An antibody Fv against 7,8-dihydroneopterin aldolase

The surface covered by this antibody fragment comprised a short helical stretch, the loop and strand running on from it, and a neighbouring strand and loop. It mixed charged and nonpolar side chains with exposed backbone. The target was 7,8-dihydroneopterin aldolase, a folate biosynthesis enzyme, from Gammaproteobacteria.

Target sequence: MLDIVSVKGLKVSTTIGILDWEKEILQPLVIDLDMYHSCQEAAVTGNIYDALDYAAVSESVRTLLQGSAWGLIETVAEDVAKHIMERFNVRGMTICVKKPTAVAEAEYVSVTITRGVVSA

Starting design: VH: EVKLQESGPSLVKPSQTLSLTCSVTGDSITSRHWSWIRQFPGNRLEYMGFVSSDGNPYYNPSLKSRISITRDTSKNQYYLDLNSVTTEDTAVYYCANFLMEYWGQGTTVTVSS VL: DIELTQSPATLSVTPGNSVSISCRASQSGNGWYLLLLMFWYQQKSHESPRLLIKYGSTLQSGIPSRFSGSGSGTDFTLSINSVETEDLAVYFCQQLSRGRFTFGGGTKLEIK

Here is the predicted structure of the unmutated complex.
Amino acid sequence: MLDIVSVKGLKVSTTIGILDWEKEILQPLVIDLDMYHSCQEAAVTGNIYDALDYAAVSESVRTLLQGSAWGLIETVAEDVAKHIMERFNVRGMTICVKKPTAVAEAEYVSVTITRGVVSA
Amino acid sequence: EVKLQESGPSLVKPSQTLSLTCSVTGDSITSRHWSWIRQFPGNRLEYMGFVSSDGNPYYNPSLKSRISITRDTSKNQYYLDLNSVTTEDTAVYYCANFLMEYWGQGTTVTVSS
Amino acid sequence: DIELTQSPATLSVTPGNSVSISCRASQSGNGWYLLLLMFWYQQKSHESPRLLIKYGSTLQSGIPSRFSGSGSGTDFTLSINSVETEDLAVYFCQQLSRGRFTFGGGTKLEIK
């Protein structure tokens, strides 16, 4: 049985897109993270080292995205998921990457991926 | 320091083609996207289009097929051609980089018989 | 396309006082990211426009800190704290959408 620690609506400005005009500008991305983690140990012990540090995760994602120019939101999703799982010992997660500027008539375009162990 | 300078005729007759040159110093035109903007009498600004760092042009749809933006990398210059001009094309024409951090001084073009 | 409405059209101010210039975008819907698409320019008489604010609130290099940009929804504001006589100019807002720029109609700032 795995609990979920979530960060929803994480806003990051970065260079994103394959079109010529996109390569010289910053555009927003909105990131939703669901990280599968056991919360029981931290809840029972009260030990902060047993809890997932979602503030550190969020800052690490921001740093990752702002350190590069990106083409596809699929690549952003894969790289962010890999980064979180490796750096924070998260065994499974779901990420949704939203690009509100991608299609003028749409609220956003998004990709959602699930990686690692997501079931008990 | 990036500098841009427009040049070309100040008077063009209706139905002719308006042709302008932007000379760029302090940067290679292959390192950035480069824009044309015009300002009508009464201050209204209109973005006309850009040429990308790879040489691909992108145009304001309001100018339809009348506009052409090209470049010559050996001269570090890019160009505006506006076909079939009317008196409504009378304006000050500016070159600038894509994000408009650097602007030329502007050149006044009058379309008159 | 997007229309930008600037107000007021003309503004008079005594040096040392502060002013705000408004720009409203006609676009509706998801407006939170629209601030990042907004740019502000200053144009003094007989000069080219000069970039003041990019991405809604980022001050361009070399621009005095008395200039600032903000916004909420489709409403965007350029603020000038402690106006100086050198600030006599026309001010334009601008929005970027899919590689195209749209300019507002301008606001003329006059110094008393």
């Amino acid at each position: 049985m795995l609990d979920i620690v979530s960060v929803k609506g994480l806003k990051v400005s970065t260079t994103i897109g394959i079109l010529d005009w996109e390569k010289e500008i910053l555009q927003p991305l909105v990131i939703d993270l669901d990280m599968y983690h056991s919360c029981q140990e931290a809840a029972v012990t009260g030990n902060i080292y047993d809890a997932l540090d979602y503030a550190a995760v969020s800052e690490s994602v921001r740093t990752l995205l702002q350190g590069s120019a990106w083409g596809l939101i699929e690549t952003v999703a894969e790289d962010v998921a890999k980064h979180i799982m490796e750096r924070f010992n998260v065994r499974g997660m779901t990420i949704c990457v939203k690009k509100p500027t991608a299609v003028a008539e749409a609220e956003y375009v998004s990709v959602t991926i699930t990686r690692g162990v997501v079931s008990a | 320091e990036v500098k841009l300078q427009e040049s070309g005729p100040s008077l063009v007759k209706p139905s002719q083609t308006l042709s302008l040159t932007c000379s760029v110093t302090g940067d290679s035109i292959t390192s950035r996207h480069w824009s044309w903007i015009r300002q009508f009498p009464g201050n209204r600004l209109e973005y006309m289009g850009f040429v990308s760092s790879d040489g691909n042009p992108y145009y304001n749809p309001s100018l339809k097929s009348r506009i052409s933006i090209t470049r010559d990398t050996s001269k570090n210059q890019y160009y505006l051609d506006l076909n079939s001009v009317t008196t409504e094309d009378t304006a000050v024409y500016y070159c600038a980089n894509f994000l408009m951090e650097y602007w030329g001084q502007g050149t006044t073009v009058t379309v008159s018989s | 396309d997007i229309e930008l409405t600037q107000s007021p059209a003309t503004l008079s101010v005594t040096p040392g006082n502060s002013v705000s210039i408004s720009c409203r975008a006609s676009q509706s819907g998801n407006g939170w990211y629209l601030l990042l698409l907004m740019f502000w320019y200053q144009q003094k008489s007989h000069e080219s426009p000069r970039l003041l604010i990019k991405y809604g609130s980022t001050l361009q290099s070399g621009i005095p800190s008395r200039f600032s940009g903000s916004g909420s929804g489709t409403d965007f504001t350029l603020s000038i704290n402690s106006v100086e006589t050198e600030d006599l100019a026309v001010y334009f807002c601008q929005q970027l959408s899919r590689g195209r720029f749209t300019f507002g109609g301008g606001t003329k700032l006059e110094i008393k």

All structures and effects described here were computed from models of the binding interface, not measured. Numbering runs sequentially along each chain and follows no antibody scheme. Binder residues are always labelled heavy or light.

At the start, the heavy chain faced the target's helical Asp20, Trp21 and Glu24, and reached Ile25. The light chain covered target Ile25, Leu26 and Pro28, the strand residues Lys11 and Val30, and the loop from Pro100 to Ala102, and also met Trp21. Each mutant was compared with the parent, meaning the best design up to that point.

The first mutant, heavy p.Ser31Pro + heavy p.Phe98Val + light p.Gly99Lys, was predicted to bind much more weakly. Heavy Phe98, in CDR-H3, had rested against target Trp21, Glu24 and Ile25, while heavy Ser31 and light Gly99 only grazed target Glu24 and Trp21, respectively. The mutant could not be placed reliably on the target. Valine offers less surface than an aromatic ring, proline constrains the backbone, and lysine adds bulk and charge, so any of the edits could have been responsible.

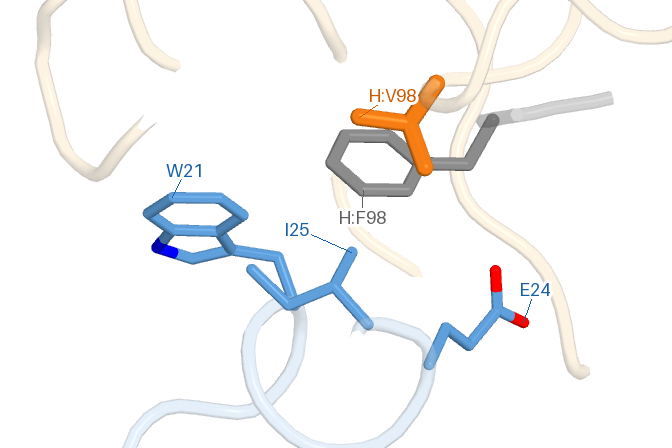
Heavy p.Phe98Val beside target Trp21, Glu24 and Ile25, with the old side chain gray, the new one orange and target residues blue, as in all the close-ups. In every panel, a dashed line is a polar contact in that particular model; the description keeps to bonds found in a majority of the models.

With heavy p.Asp54Glu, in CDR-H2, computed binding went up. Both the old and new carboxylates lay close to the like charge of target Asp20, so the contacts did not explain the gain. The longer glutamate may have had more freedom to ease that repulsion or to approach target Lys23. This mutant became the parent.

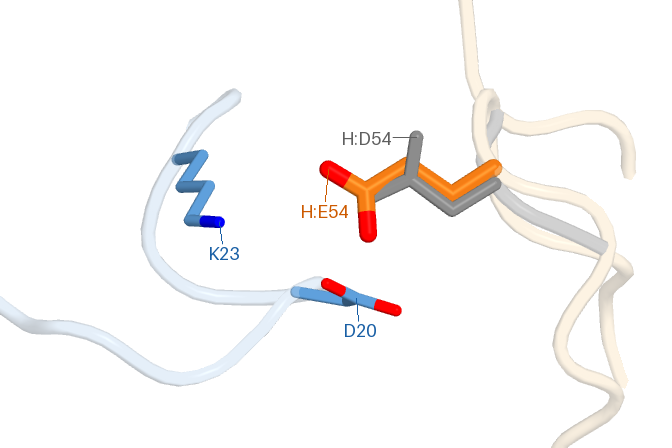
Heavy p.Asp54Glu with target Asp20 and Lys23.

Heavy p.Leu99Asn, in CDR-H3, was predicted to be neutral. Leucine had brushed target Glu24 and Ile25, and asparagine brushed only Glu24. Elsewhere, light Leu96 gained contact with target Trp21, and light Arg98 met target Ala104 but lost its hydrogen bond to the target Ala102 backbone. So marginal a position apparently tolerated either a nonpolar or a polar group. The parent was retained.

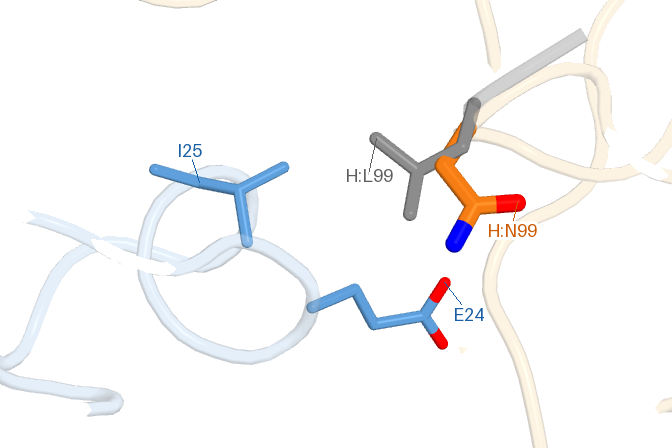
Heavy p.Leu99Asn with target Glu24 and Ile25.

Light p.Arg98Val, in CDR-L3, sent computed binding sharply down. Arginine had hydrogen-bonded to the backbone of target Thr101 and Ala102, and the mutant had no dependable bound arrangement. A short, branched hydrocarbon cannot donate such bonds, which suggested that this target loop needed a polar partner with some reach. The edit was dropped.

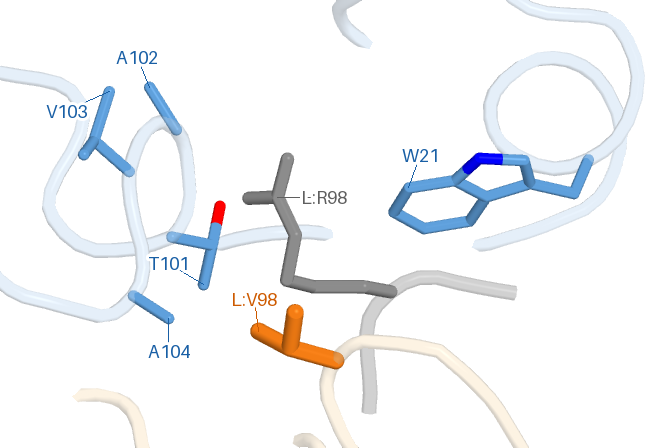
Light p.Arg98Val laid onto the parent's pose, with target Trp21, Thr101, Ala102, Val103 and Ala104.

After heavy p.Phe50Met, in CDR-H2, computed binding stayed about level. Methionine lay against target Trp21 as phenylalanine had. Heavy Tyr58 also came into contact with that tryptophan, while heavy Phe98 lost contact with target Glu24. A flexible nonpolar chain seemed to cover the indole about as well as a ring did. The parent kept phenylalanine.

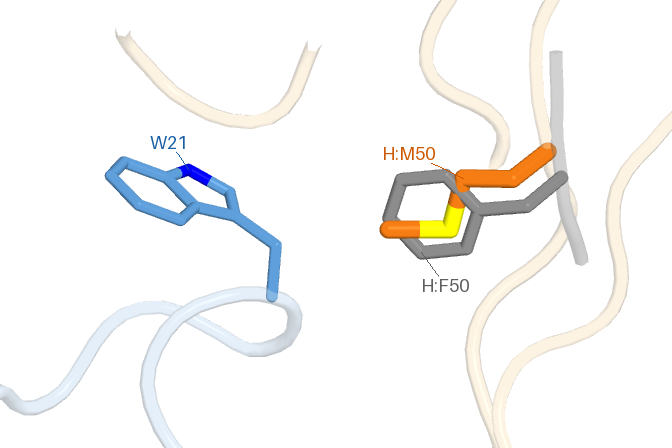
Heavy p.Phe50Met with target Trp21.

Light p.Leu96Glu, in CDR-L3, was predicted to be strongly deleterious. Leucine had made a hydrophobic contact with target Ile25, and with glutamate the placement of the binder became uncertain. A carboxylate pressed against an isoleucine would give up water without gaining a polar partner, a likely reason for the loss. The edit was discarded.

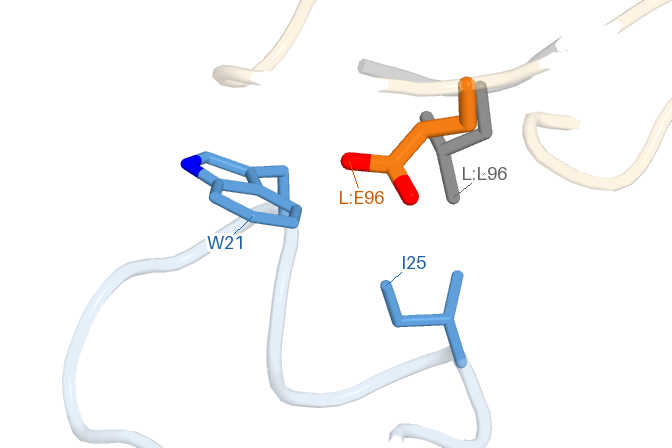
Light p.Leu96Glu laid onto the parent's pose, with target Trp21 and Ile25.

The mutant heavy p.Phe98His + light p.Asn30Thr + light p.Trp32Tyr was predicted to bind far more weakly. In the parent, heavy Phe98 had covered target Trp21, Glu24 and Ile25. In CDR-L1, light Trp32 had spread across target Lys11, Pro28 and Val30, and light Asn30 had just reached target Glu107. No trustworthy complex emerged. Both aromatic edits introduced smaller, more polar side chains, which may have weakened the packing, but their effects could not be separated from each other or from the threonine. None was kept.

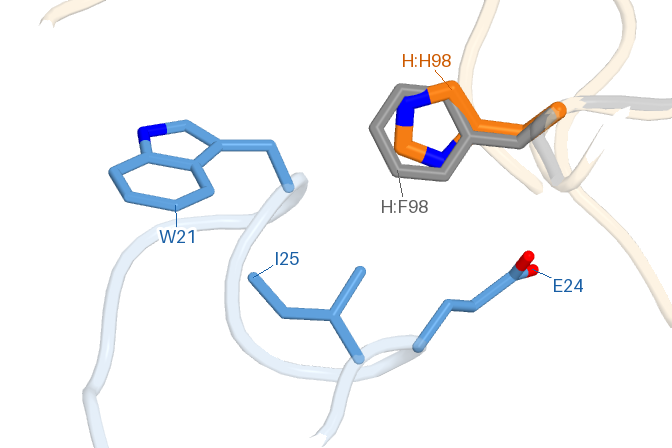
Heavy p.Phe98His laid onto the parent's pose, with target Trp21, Glu24 and Ile25.

Computed binding dropped steeply with light p.Leu36Ser, in CDR-L1. Leucine had sat against target Pro28, and the serine mutant could not be positioned with any certainty. A small hydroxyl side chain probably left the nonpolar proline ring poorly covered, and may also have given the binder's loop less support. The parent stood.

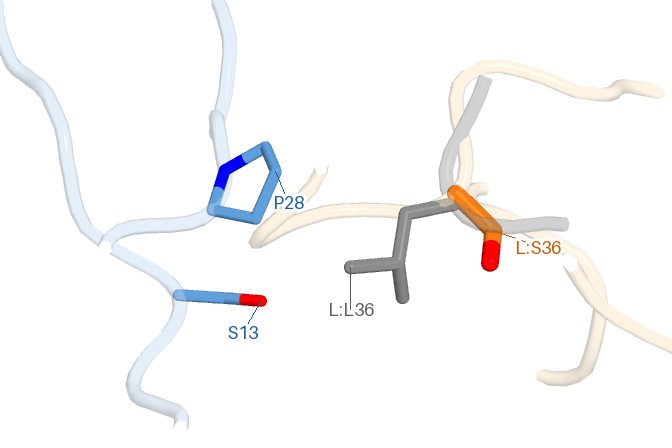
Light p.Leu36Ser laid onto the parent's pose, with target Ser13 and Pro28.

Light p.Tyr55Gly, in CDR-L2, was predicted to be deleterious. Tyrosine had both leaned on target Leu26 and hydrogen-bonded to its backbone, whereas glycine made no lasting contact. Heavy His33 also lost its backbone hydrogen bond to target Glu24, and heavy Phe98 its contact with target Ile25, although light Arg98 reached target Ala104. Removing the side chain appeared to loosen neighbouring parts of the interface too. The edit was not kept.

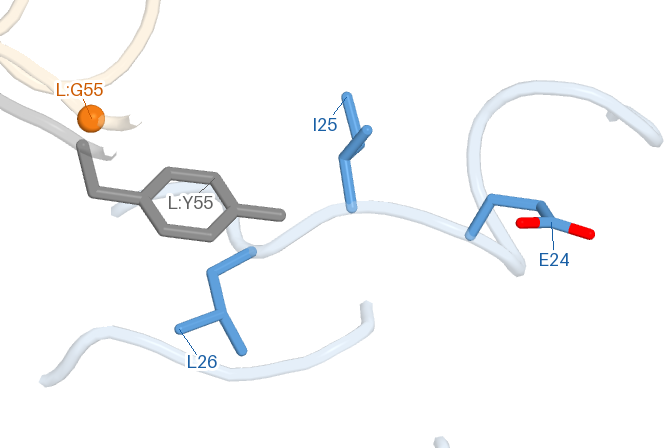
Light p.Tyr55Gly with target Glu24, Ile25 and Leu26.

At the same position, light p.Tyr55Phe made computed binding go down. The ring lay against target Leu26 and now Ile25 as well, but without the hydroxyl the hydrogen bond to the Leu26 backbone was gone. Since glycine and phenylalanine both lacked this bond, it seemed to supply something that packing alone could not. Tyrosine stayed.

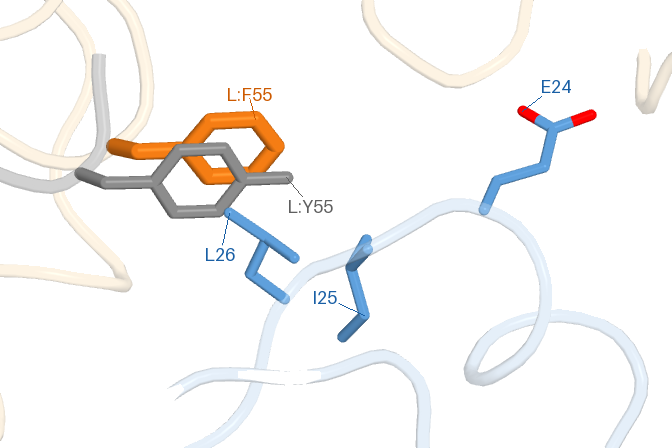
Light p.Tyr55Phe with target Glu24, Ile25 and Leu26.

Light p.Leu37Phe, in CDR-L1, was predicted to bind much more tightly. Leucine had made no consistent contact, but phenylalanine reached target Gln27, Pro28 and Thr101. Its neighbour, light Leu36, gained contacts with target Ser13 and Gln27, and light Arg98 with target Ala104. The larger, flat side chain probably filled unused space between the target's strand and loop, seating the nearby residues more closely. This mutant became the parent.

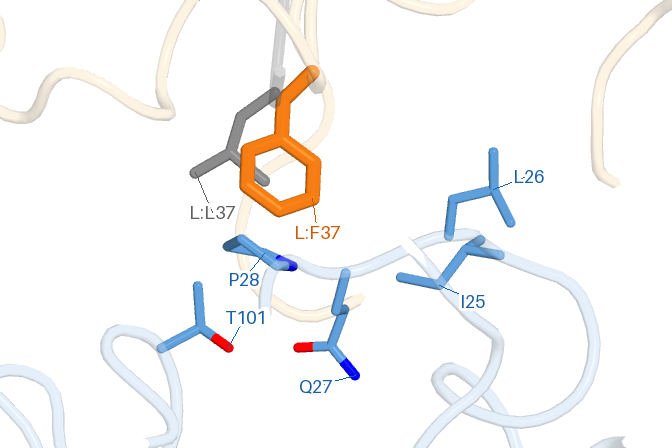
Light p.Leu37Phe with target Ile25, Leu26, Gln27, Pro28 and Thr101.

Light p.Arg98Gln left computed binding essentially unchanged. In this parent, arginine had touched target Trp21 and Ala104 and hydrogen-bonded to the target Thr101 backbone. Glutamine kept only the hydrogen bond, and light Leu36 lost contact with target Ser13. Set beside the valine mutant, this suggested that reaching the backbone with a donor mattered more than positive charge, although valine had been tried in a different parent. Arginine was retained.

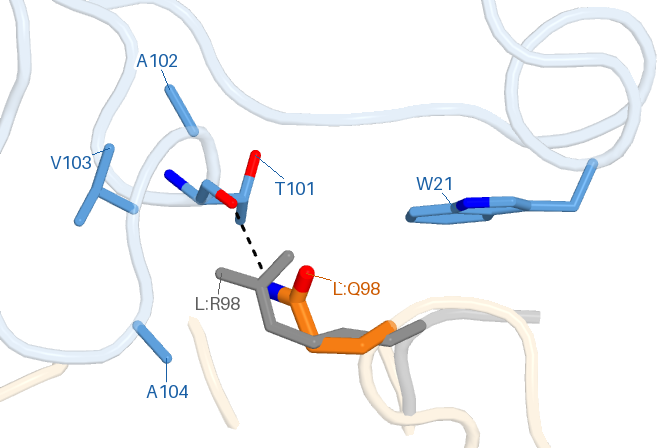
Light p.Arg98Gln with target Trp21, Thr101, Ala102, Val103 and Ala104.

The combination heavy p.Tyr58Asp + light p.Gln60Glu + light p.Leu96Val was predicted to be beneficial. Heavy Tyr58, in CDR-H2, had touched and hydrogen-bonded to target Asp20, and aspartate did neither. Light position 60, in CDR-L2, had no stable contact before or after. Light Val96 preserved the nonpolar contact with target Ile25.

The surrounding contacts shifted as well. Heavy Ser52 and heavy Asn56 lost their hydrogen bonds to target Asp20, and heavy Glu54 lost a salt bridge it had by then formed with target Lys23. In exchange, heavy His33 gained a hydrogen bond to target Glu24, heavy Phe50 met target Asp20, and heavy Leu99 settled against target Ile25. The new contacts may have outweighed the lost ones, but no single edit could be credited. All three passed into the new parent.

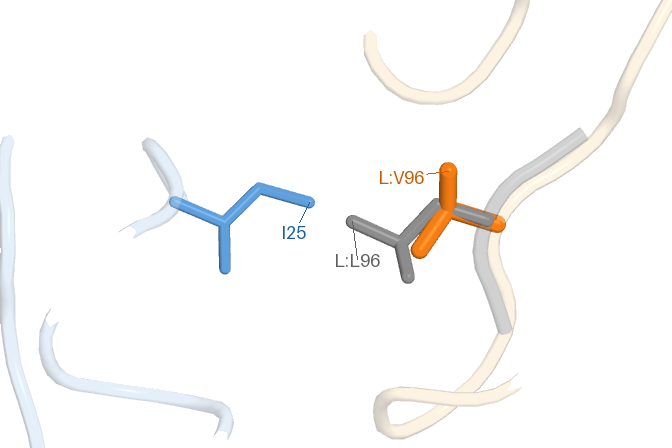
Light p.Leu96Val with target Ile25.

With light p.Gly99Asp, in CDR-L3, computed binding went down by a large margin. Glycine had only skimmed target Trp21, whereas aspartate pressed against it. Heavy Glu54 regained its salt bridge with target Lys23, but light Trp32 lost contact with target Pro28, and light Leu36 with target Gln27. A charge beside the indole, or the loss of glycine's flexibility, may have shifted the light chain and disturbed its packing on the strand. The edit was rejected.

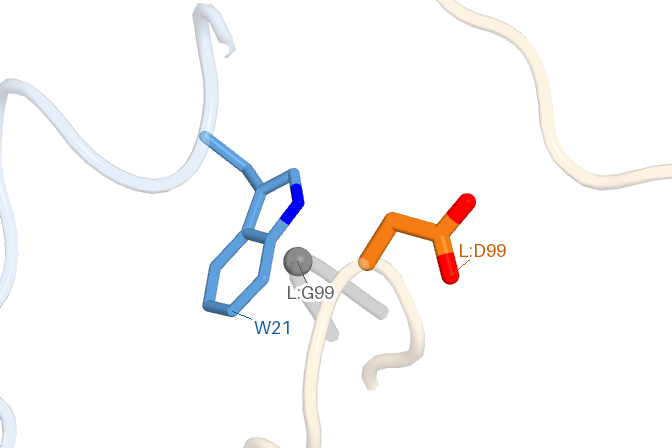
Light p.Gly99Asp with target Trp21.

The best design overall carried heavy p.Asp54Glu + heavy p.Tyr58Asp + light p.Leu37Phe + light p.Gln60Glu + light p.Leu96Val. It was predicted to bind far more tightly than the starting design, and its interface was modelled with confidence.

Final design: VH: EVKLQESGPSLVKPSQTLSLTCSVTGDSITSRHWSWIRQFPGNRLEYMGFVSSEGNPDYNPSLKSRISITRDTSKNQYYLDLNSVTTEDTAVYYCANFLMEYWGQGTTVTVSS VL: DIELTQSPATLSVTPGNSVSISCRASQSGNGWYLLLFMFWYQQKSHESPRLLIKYGSTLESGIPSRFSGSGSGTDFTLSINSVETEDLAVYFCQQVSRGRFTFGGGTKLEIK

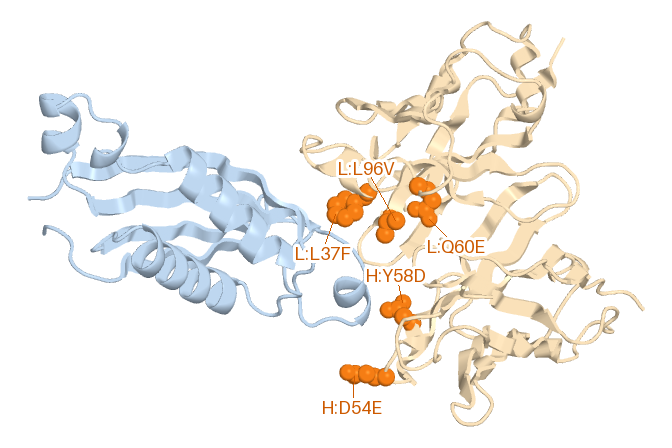
The whole final complex, with the target pale blue, the binder pale orange and the side chains that differ from the start shown as orange spheres.

For this target, the predictions favored broad nonpolar packing combined with hydrogen bonds to exposed backbone. The region around target Pro28 was best served by phenylalanine at light 37 and leucine at light 36, with light Trp32 and light Tyr33 alongside. Target Ile25 suited leucine or valine at light 96, and target Trp21 accepted phenylalanine or methionine at heavy 50. Heavy Phe98 also covered that tryptophan, though it was never edited alone. The backbone of target Leu26 called for tyrosine at light 55, and that of target Thr101 for a long donor, arginine or glutamine, at light 98. On the acidic helix, heavy His33 held target Asp20 and Glu24, and glutamate was preferred to aspartate at heavy 54, while several other hydrogen bonds to Asp20 appeared dispensable. The predictions argued against acidic side chains at light 96 and 99, serine at light 36, valine at light 98, and removing the hydroxyl of light Tyr55.